Mutating a nanobody against an HxlR-type protein

The target is an HTH hxlR-type domain-containing protein from Actinomycetes, or possibly one domain of it: MRTASWSDDACPIARTMSVLGQRWTVLIIREALLGRSRFSEFRERLGVASDVLSARLSELVAAGILEIVDYQEPGDRTRSRYVLTDAGHDLIPVLAAIGQWGHVHLARSYSSDYRFVEADTGDPVGIGFRRKDGTTVPTPEVALVDQPRS

The starting binder is a 123-residue nanobody: QVQLQESGGGLVQPGGSLRLSCAASGFTFGYYSMGWVRQAPGEGREWVSAIRGTGSKTYYADSVKGRFTIARDNVKNTLYLLMDSLKSDDTAVYYCARFVGEFKFEVDDVIYWGQGTQVTVSS

The two are predicted to dock like this:
Amino acid sequence: MRTASWSDDACPIARTMSVLGQRWTVLIIREALLGRSRFSEFRERLGVASDVLSARLSELVAAGILEIVDYQEPGDRTRSRYVLTDAGHDLIPVLAAIGQWGHVHLARSYSSDYRFVEADTGDPVGIGFRRKDGTTVPTPEVALVDQPRS
Amino acid sequence: QVQLQESGGGLVQPGGSLRLSCAASGFTFGYYSMGWVRQAPGEGREWVSAIRGTGSKTYYADSVKGRFTIARDNVKNTLYLLMDSLKSDDTAVYYCARFVGEFKFEVDDVIYWGQGTQVTVSS
């Protein structure tokens, strides 16, 4: 039995998983980062059933990761797009870390169609840890610590 | 709320110059590619120029390449279009635009529009 008062809600990771814990949710965000915004574009790219896609898009809008933007040129019908908010855009490092882990530990013989690069150069980039002063901390030197309340 | 406010339009003689500005608010300006789209009287909207969020790369329609310069100031949250060697064909309403992505800058890829500023090139 779960209760709403246990410490899981106090953990930002746990709260994030209530939003990102579905496979399609993270993949929709990936496609949005690649510039997809129309329902048909997401459905074509992901091959997901329309009712599932609709539910996941609604969840992302409710979570503030996507927003619906109505668009109408003169003489055209109103259209809707699902676009990343600033909060959605801030998920770039999260997706990059997921992809980096998957590249190494779930390796495939075929190349990935997706990678993170420096926009100007096309050079590959990766995720790491930095101190407040911006200097790098190697991953083996990083620790997750428990902060018990009392 | 996303807001894009253009200024700097006006009447100019052929061969003249203008600088358009677009003040942006309601979003993190440097995250997003921005650009300019224009609409001549009685015509559809035509993409003019785009610039990446960091300002690192710029893109121009063939009709304006070499004459127009797009720039941005991410401290002042302002987009610019410097227009030189203006021709009568450049007469249009110019719209500030925020694009959905980083690699495709067509009219259909605009997600937020300004209200437009009129540029008129006449002798």
């Amino acid at each position: 039995m779960r209760t709403a008062s246990w410490s899981d809600d106090a953990c930002p990771i746990a709260r994030t998983m209530s939003v990102l814990g579905q496979r399609w949710t993270v993949l929709i965000i990936r496609e949005a980062l690649l510039g997809r915004s129309r329902f048909s574009e997401f459905r074509e790219r992901l091959g997901v059933a329309s009712d599932v896609l609709s539910a996941r898009l609604s969840e992302l809008v409710a979570a503030g990761i996507l927003e619906i933007v109505d668009y109408q040129e003169p003489g055209d019908r109103t259209r809707s797009r699902y676009v990343l908010t600033d909060a959605g855009h801030d998920l770039i490092p999260v997706l990059a870390a997921i992809g980096q882990w998957g590249h190494v530990h779930l390796a495939r013989s075929y190349s990935s169609d997706y990678r993170f690069v420096e926009a100007d150069t096309g050079d590959p980039v990766g995720i790491g840890f930095r101190r407040k002063d911006g200097t790098t901390v190697p991953t083996p030197e990083v620790a997750l610590v428990d902060q018990p309340r009392s | 709320q996303v807001q894009l406010q253009e200024s700097g339009g006006g009447l100019v003689q052929p061969g003249g110059s203008l600088r358009l500005s677009c003040a942006a608010s309601g979003f993190t300006f440097g995250y997003y590619s921005m650009g300019w789209v224009r609409q001549a009287p009685g015509e559809g909207r035509e993409w003019v120029s785009a610039i990446r969020g960091t300002g690192s790369k710029t893109y121009y329609a063939d009709s304006v390449k070499g004459r127009f310069t797009i720039a941005r100031d991410n401290v002042k949250n302002t987009l610019y279009l410097l227009m030189d060697s203006l021709k009568s064909d450049d007469t249009a309403v110019y719209y500030c635009a925020r694009f959905v992505g980083e690699f495709k800058f067509e009219v259909d890829d605009v997600i937020y529009w300004g209200q437009g500023t009129q540029v008129t090139v006449s002798s």

Residues are numbered sequentially along each chain, not by an antibody scheme. All structures and binding effects described here are computed predictions, and none has been measured.

The site is rich in acidic residues. The binder's CDR1 loop meets a target helix bearing D86, H89 and D90, while CDR2 reaches a target loop at A119 and D120. CDR3 lies across strands carrying target E67, V69, R81, V83 and L84. Each mutant is made from, and compared with, the parent sequence, meaning the best design so far.

Swap in V110I and I111M, and the nanobody ends up a much weaker binder in the prediction. In the parent's CDR3, V110 only grazes target R81, while I111 rests against target R81 and V83. The mutant cannot be placed reliably on the target, and neither mutation can be blamed alone.

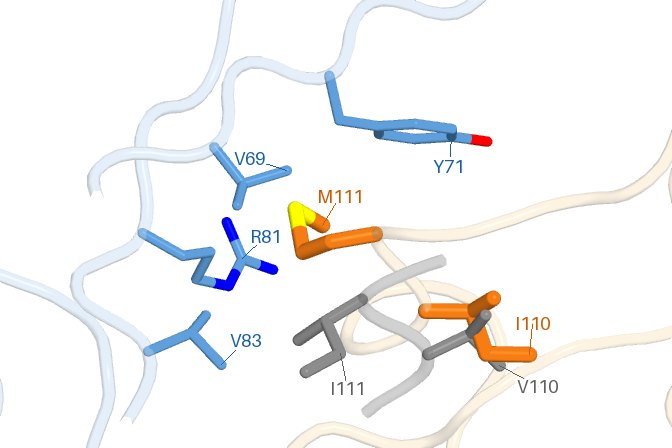
V110I and I111M near target V69, Y71, R81 and V83, with old side chains in gray, new ones in orange and target residues in blue. Each close-up shows one of several predicted models, with close polar atoms joined by dashes; the description keeps to bonds found in a majority of the models.

With R98Q in place, predicted binding is far weaker than for the parent sequence. Binder R98, in CDR3, only brushes target L84, and the mutant has no dependable pose. The contacts do not explain so large a loss; perhaps the arginine supports the loop's shape.

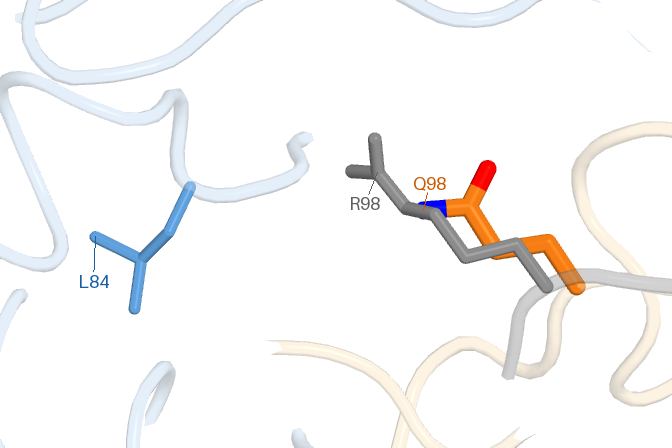
R98Q beside target L84.

Compared with the parent sequence, the binder carrying K57Y shows a loss of predicted affinity. In CDR2, K57 lies against target D120 and hydrogen-bonds to its backbone. Where the tyrosine sits is uncertain, but removing a positive charge beside an aspartate may be the cost.

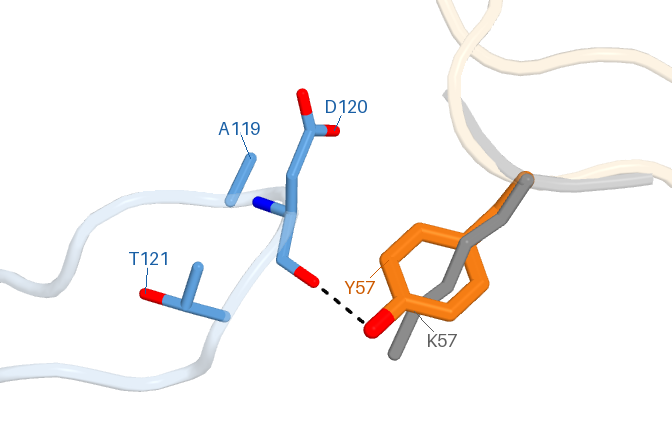
K57Y near target A119, D120 and T121.

After Y31P and Y32N, the binder is expected to bind far more loosely. Binder Y31 rests on target D86 and H89 and hydrogen-bonds to D90, while binder Y32 bonds to both the side chain and backbone of target D86. No reliable pose emerges for the mutant. Losing both rings probably strips this patch of its contacts, and proline may also distort CDR1.

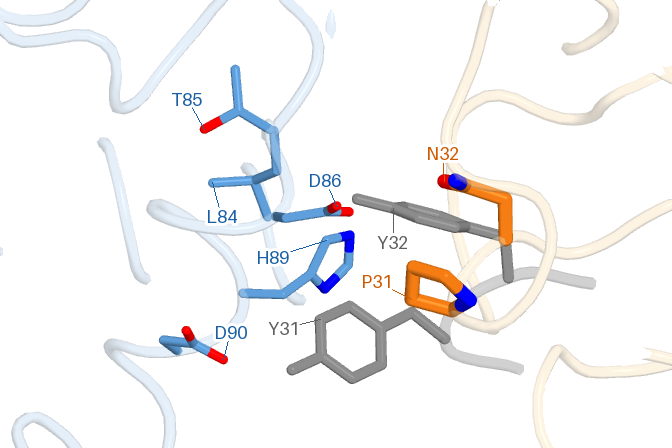
Y31P and Y32N near target D86, H89 and D90.

Swap in S56M and the modelled binder ends up binding much like the parent sequence, which is retained. Binder S56 hydrogen-bonds to target D120, whereas methionine only skims it. Binder T54 gains a hydrogen bond to that aspartate, which may compensate.

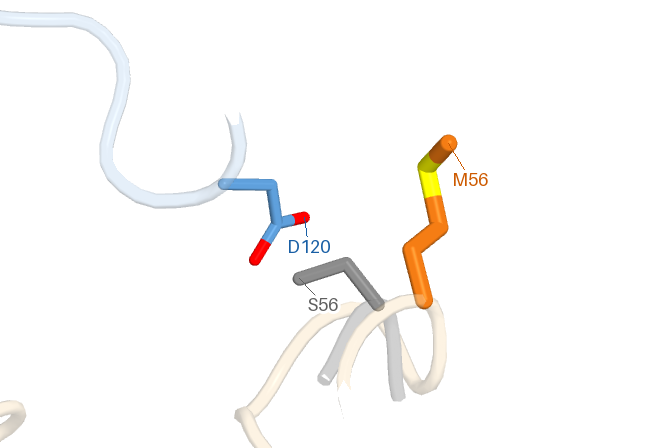
S56M beside target D120.

With T28K and S56R in place, predicted binding is far stronger, and this mutant becomes the parent sequence. Binder K28 keeps the backbone hydrogen bond to target D86 and trades threonine's side-chain bond for packing. Binder R56 replaces serine's hydrogen bond to target D120 with a salt bridge, and binder T54 also bonds to D120. Added positive charge plausibly suits both acidic patches, though the two contributions cannot be separated.

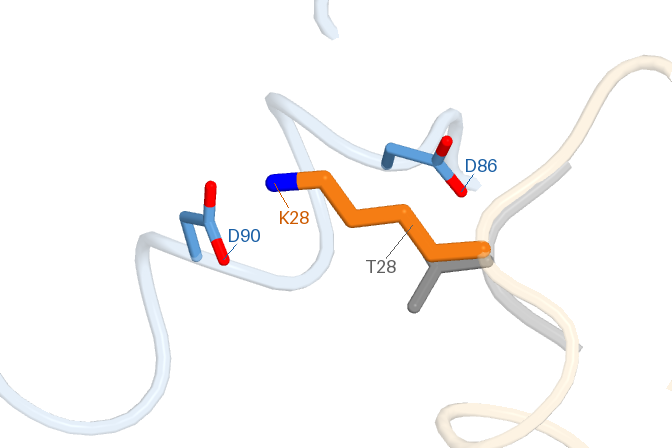
T28K near target D86 and D90.

Relative to this new parent, the binder carrying I111V shows a gain in predicted affinity, and the mutation is carried forward. Isoleucine touches target V69, R81 and V83, while valine, one carbon smaller, keeps only R81 and V83. A lost contact does not explain a gain, though the smaller side chain may fit more easily.

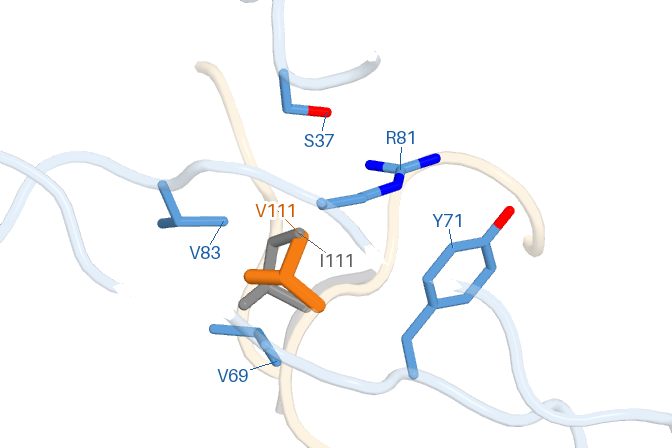
I111V among target S37, V69, Y71, R81 and V83.

After R52M and R98M, the binder is predicted to bind far more loosely. In the parent, R52 hydrogen-bonds to the backbone of target A119 and forms a salt bridge with D120, while binder R98 lightly touches target E67, V83 and L84. The mutant has no trustworthy pose. Methionine cannot supply R52's polar bonds, but the change at binder position 98 could also account for the loss.

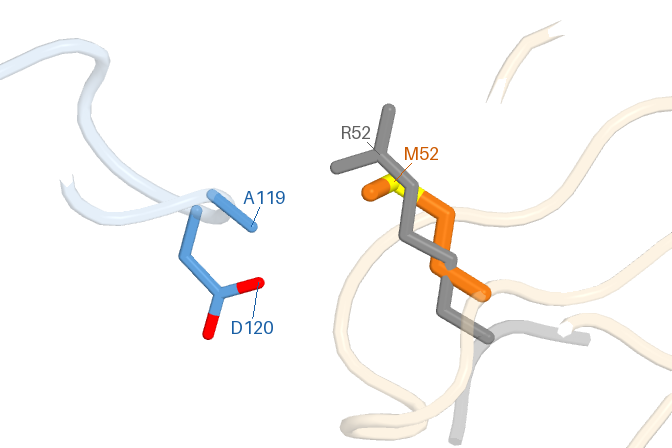
R52M near target A119 and D120.

Swap in Y31R and the result is a weaker predicted binder. The tyrosine lies against target D86, H89 and D90. Arginine still touches H89, forms salt bridges with both aspartates and bonds to the D86 backbone, but binder Y32 loses its own bond to that backbone. The ring may position CDR1 in a way that charge pairing cannot replace.

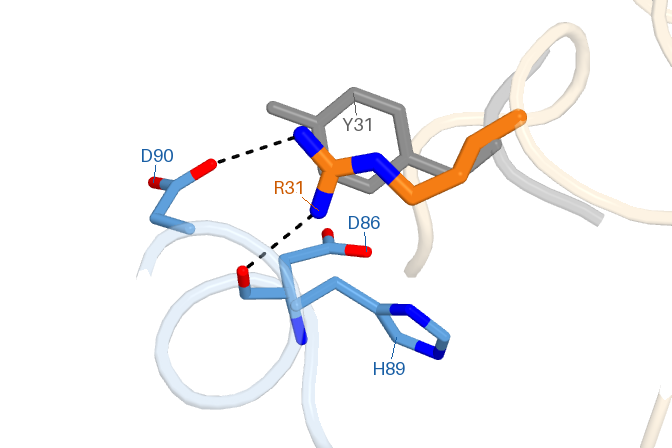
Y31R near target D86, H89 and D90.

With R52H and V111Y in place, computed binding is far weaker. Binder H52 touches target A119 and hydrogen-bonds to D120, but lacks arginine's salt bridge and backbone bond. Binder Y111 keeps valine's contacts, reaches target V69 and hydrogen-bonds to target S37. The lost charge, the added bulk or both may outweigh these new contacts.

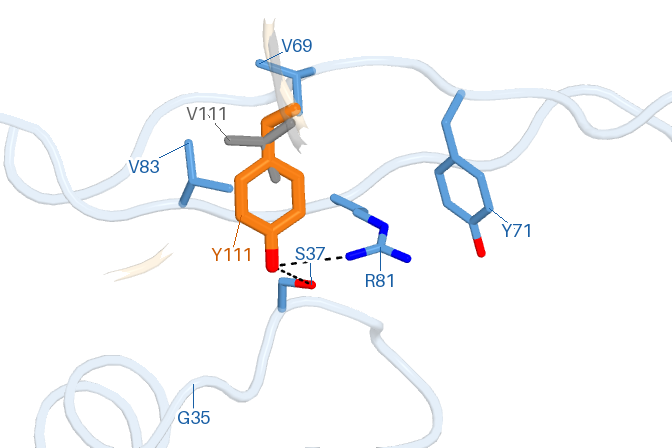
V111Y among target S37, V69, R81 and V83.

Compared with the parent sequence, the binder carrying Y112F shows essentially no change in predicted affinity, so tyrosine stays. Phenylalanine lacks the hydroxyl that bonds to target E67 but still lies against target V69. That hydrogen bond therefore seems to contribute little.

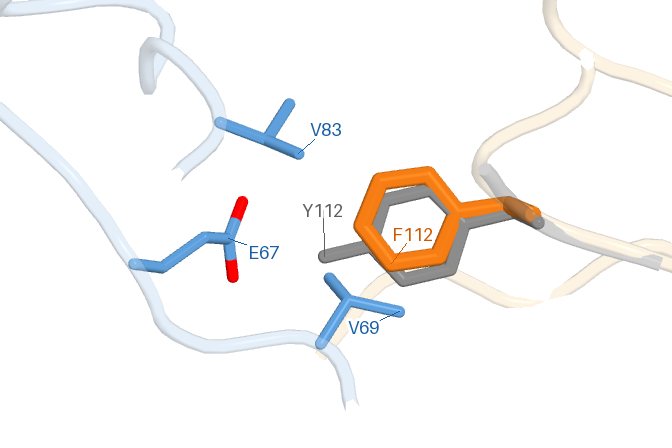
Y112F near target E67, V69 and V83.

After Y31D, the binder is expected to hold on far more loosely. The tyrosine's packing and hydrogen bond give way to a negative charge close to target D90, and binder Y32 loses its bond to the backbone of target D86. Binder K28 gains a salt bridge with D90, apparently too little to offset the repulsion and lost contacts.

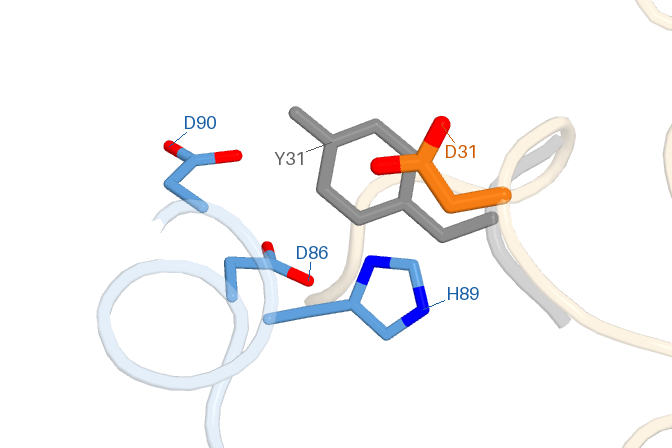
Y31D near target D86, H89 and D90.

Swap in R98T and the prediction is a much weaker binder. The arginine makes only glancing contact with target E67, V83 and L84, yet the mutant cannot be placed with confidence. As with glutamine, this suggests a structural role that the target contacts do not reveal.

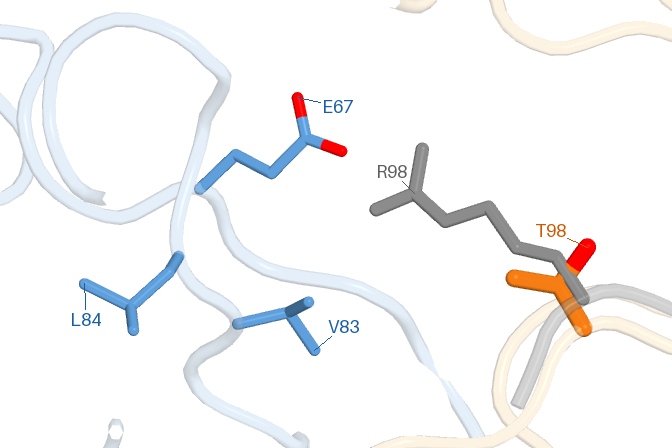
R98T near target E67, V83 and L84.

With Y31N and K57D in place, modelled binding is far weaker, and the pose is uncertain. Asparagine removes the ring that covers target D86, H89 and D90, while aspartate puts a negative charge where lysine lay against target D120. Either could hurt, since other single mutations at both positions do.

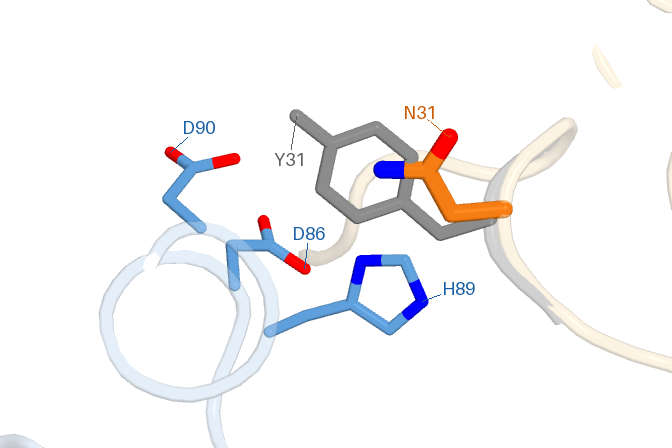
Y31N near target D86, H89 and D90, with the mutant overlaid on the parent's pose.

Against the parent sequence, the binder carrying K28R and Y32H shows a loss of predicted affinity. Binder R28 keeps lysine's contacts and adds salt bridges with target D86 and D90, plus a bond to the D86 backbone. However, binder H32 rests on target H89 without tyrosine's bonds to D86, and binder Y31 loses its bond to D90 and its contact with D86 and H89. Disturbing the tyrosine pair seems to cost more than the salt bridges return.

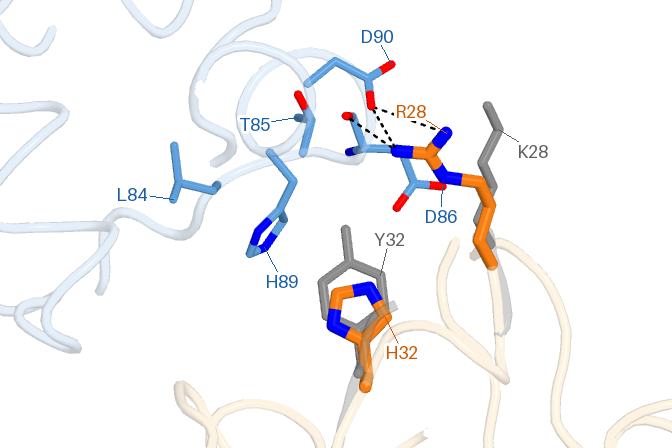
K28R and Y32H near target D86, H89 and D90.

After Y31T and Y32R, the binder is predicted to bind more loosely. Binder T31 makes no lasting contact with the target, and binder R32 lies against and bonds to target H89, where tyrosine bonded to D86. Binder K28 gains a salt bridge with target D90, but charge again appears a poor substitute for the tyrosines.

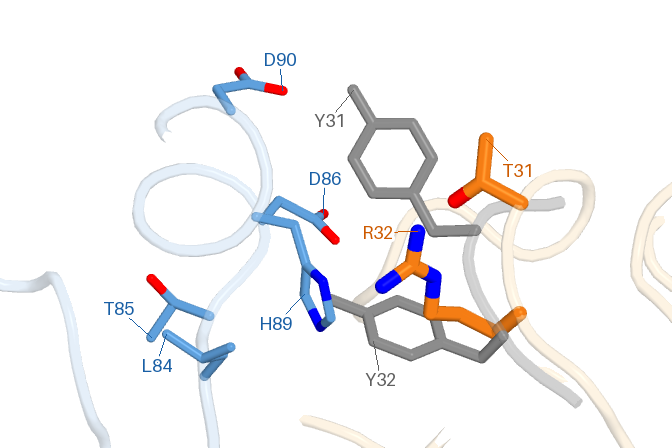
Y31T and Y32R near target D86, H89 and D90.

The best design overall carries T28K, S56R and I111V: QVQLQESGGGLVQPGGSLRLSCAASGFKFGYYSMGWVRQAPGEGREWVSAIRGTGRKTYYADSVKGRFTIARDNVKNTLYLLMDSLKSDDTAVYYCARFVGEFKFEVDDVVYWGQGTQVTVSS

It is predicted to bind far better than the starting nanobody, with moderate confidence in the modelled interface.

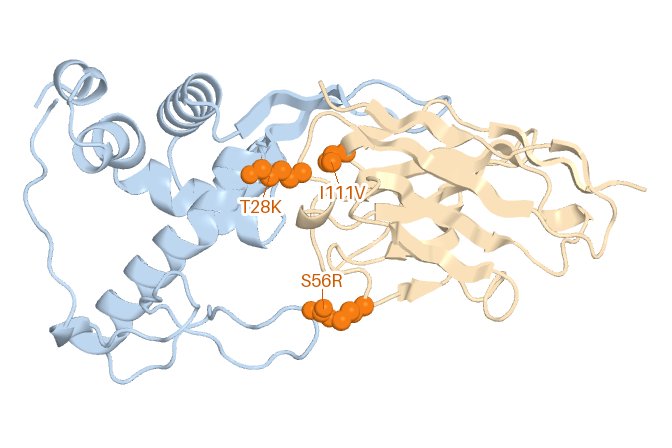
The final complex, with the target in pale blue, the binder in pale orange and side chains that differ from the start as orange spheres.

The predictions favor tyrosines at binder positions 31 and 32, packing and hydrogen-bonding along the target helix at D86, H89 and D90. They also favor positive side chains near the acidic patches: binder K28 by target D86, and binder R52, R56 and K57 in the loop facing target D120. K28 and R56 are supported only as a pair, and R56's salt bridge is not among the final model's contacts.

In the binder's CDR3, they favor a compact valine at 111 against target R81 and V83, and arginine at 98 despite its slight contact. Either tyrosine or phenylalanine serves at 112, over target V69. They argue against placing acidic side chains beside the target's aspartates, replacing binder R98, or trading the CDR1 tyrosines for extra salt bridges.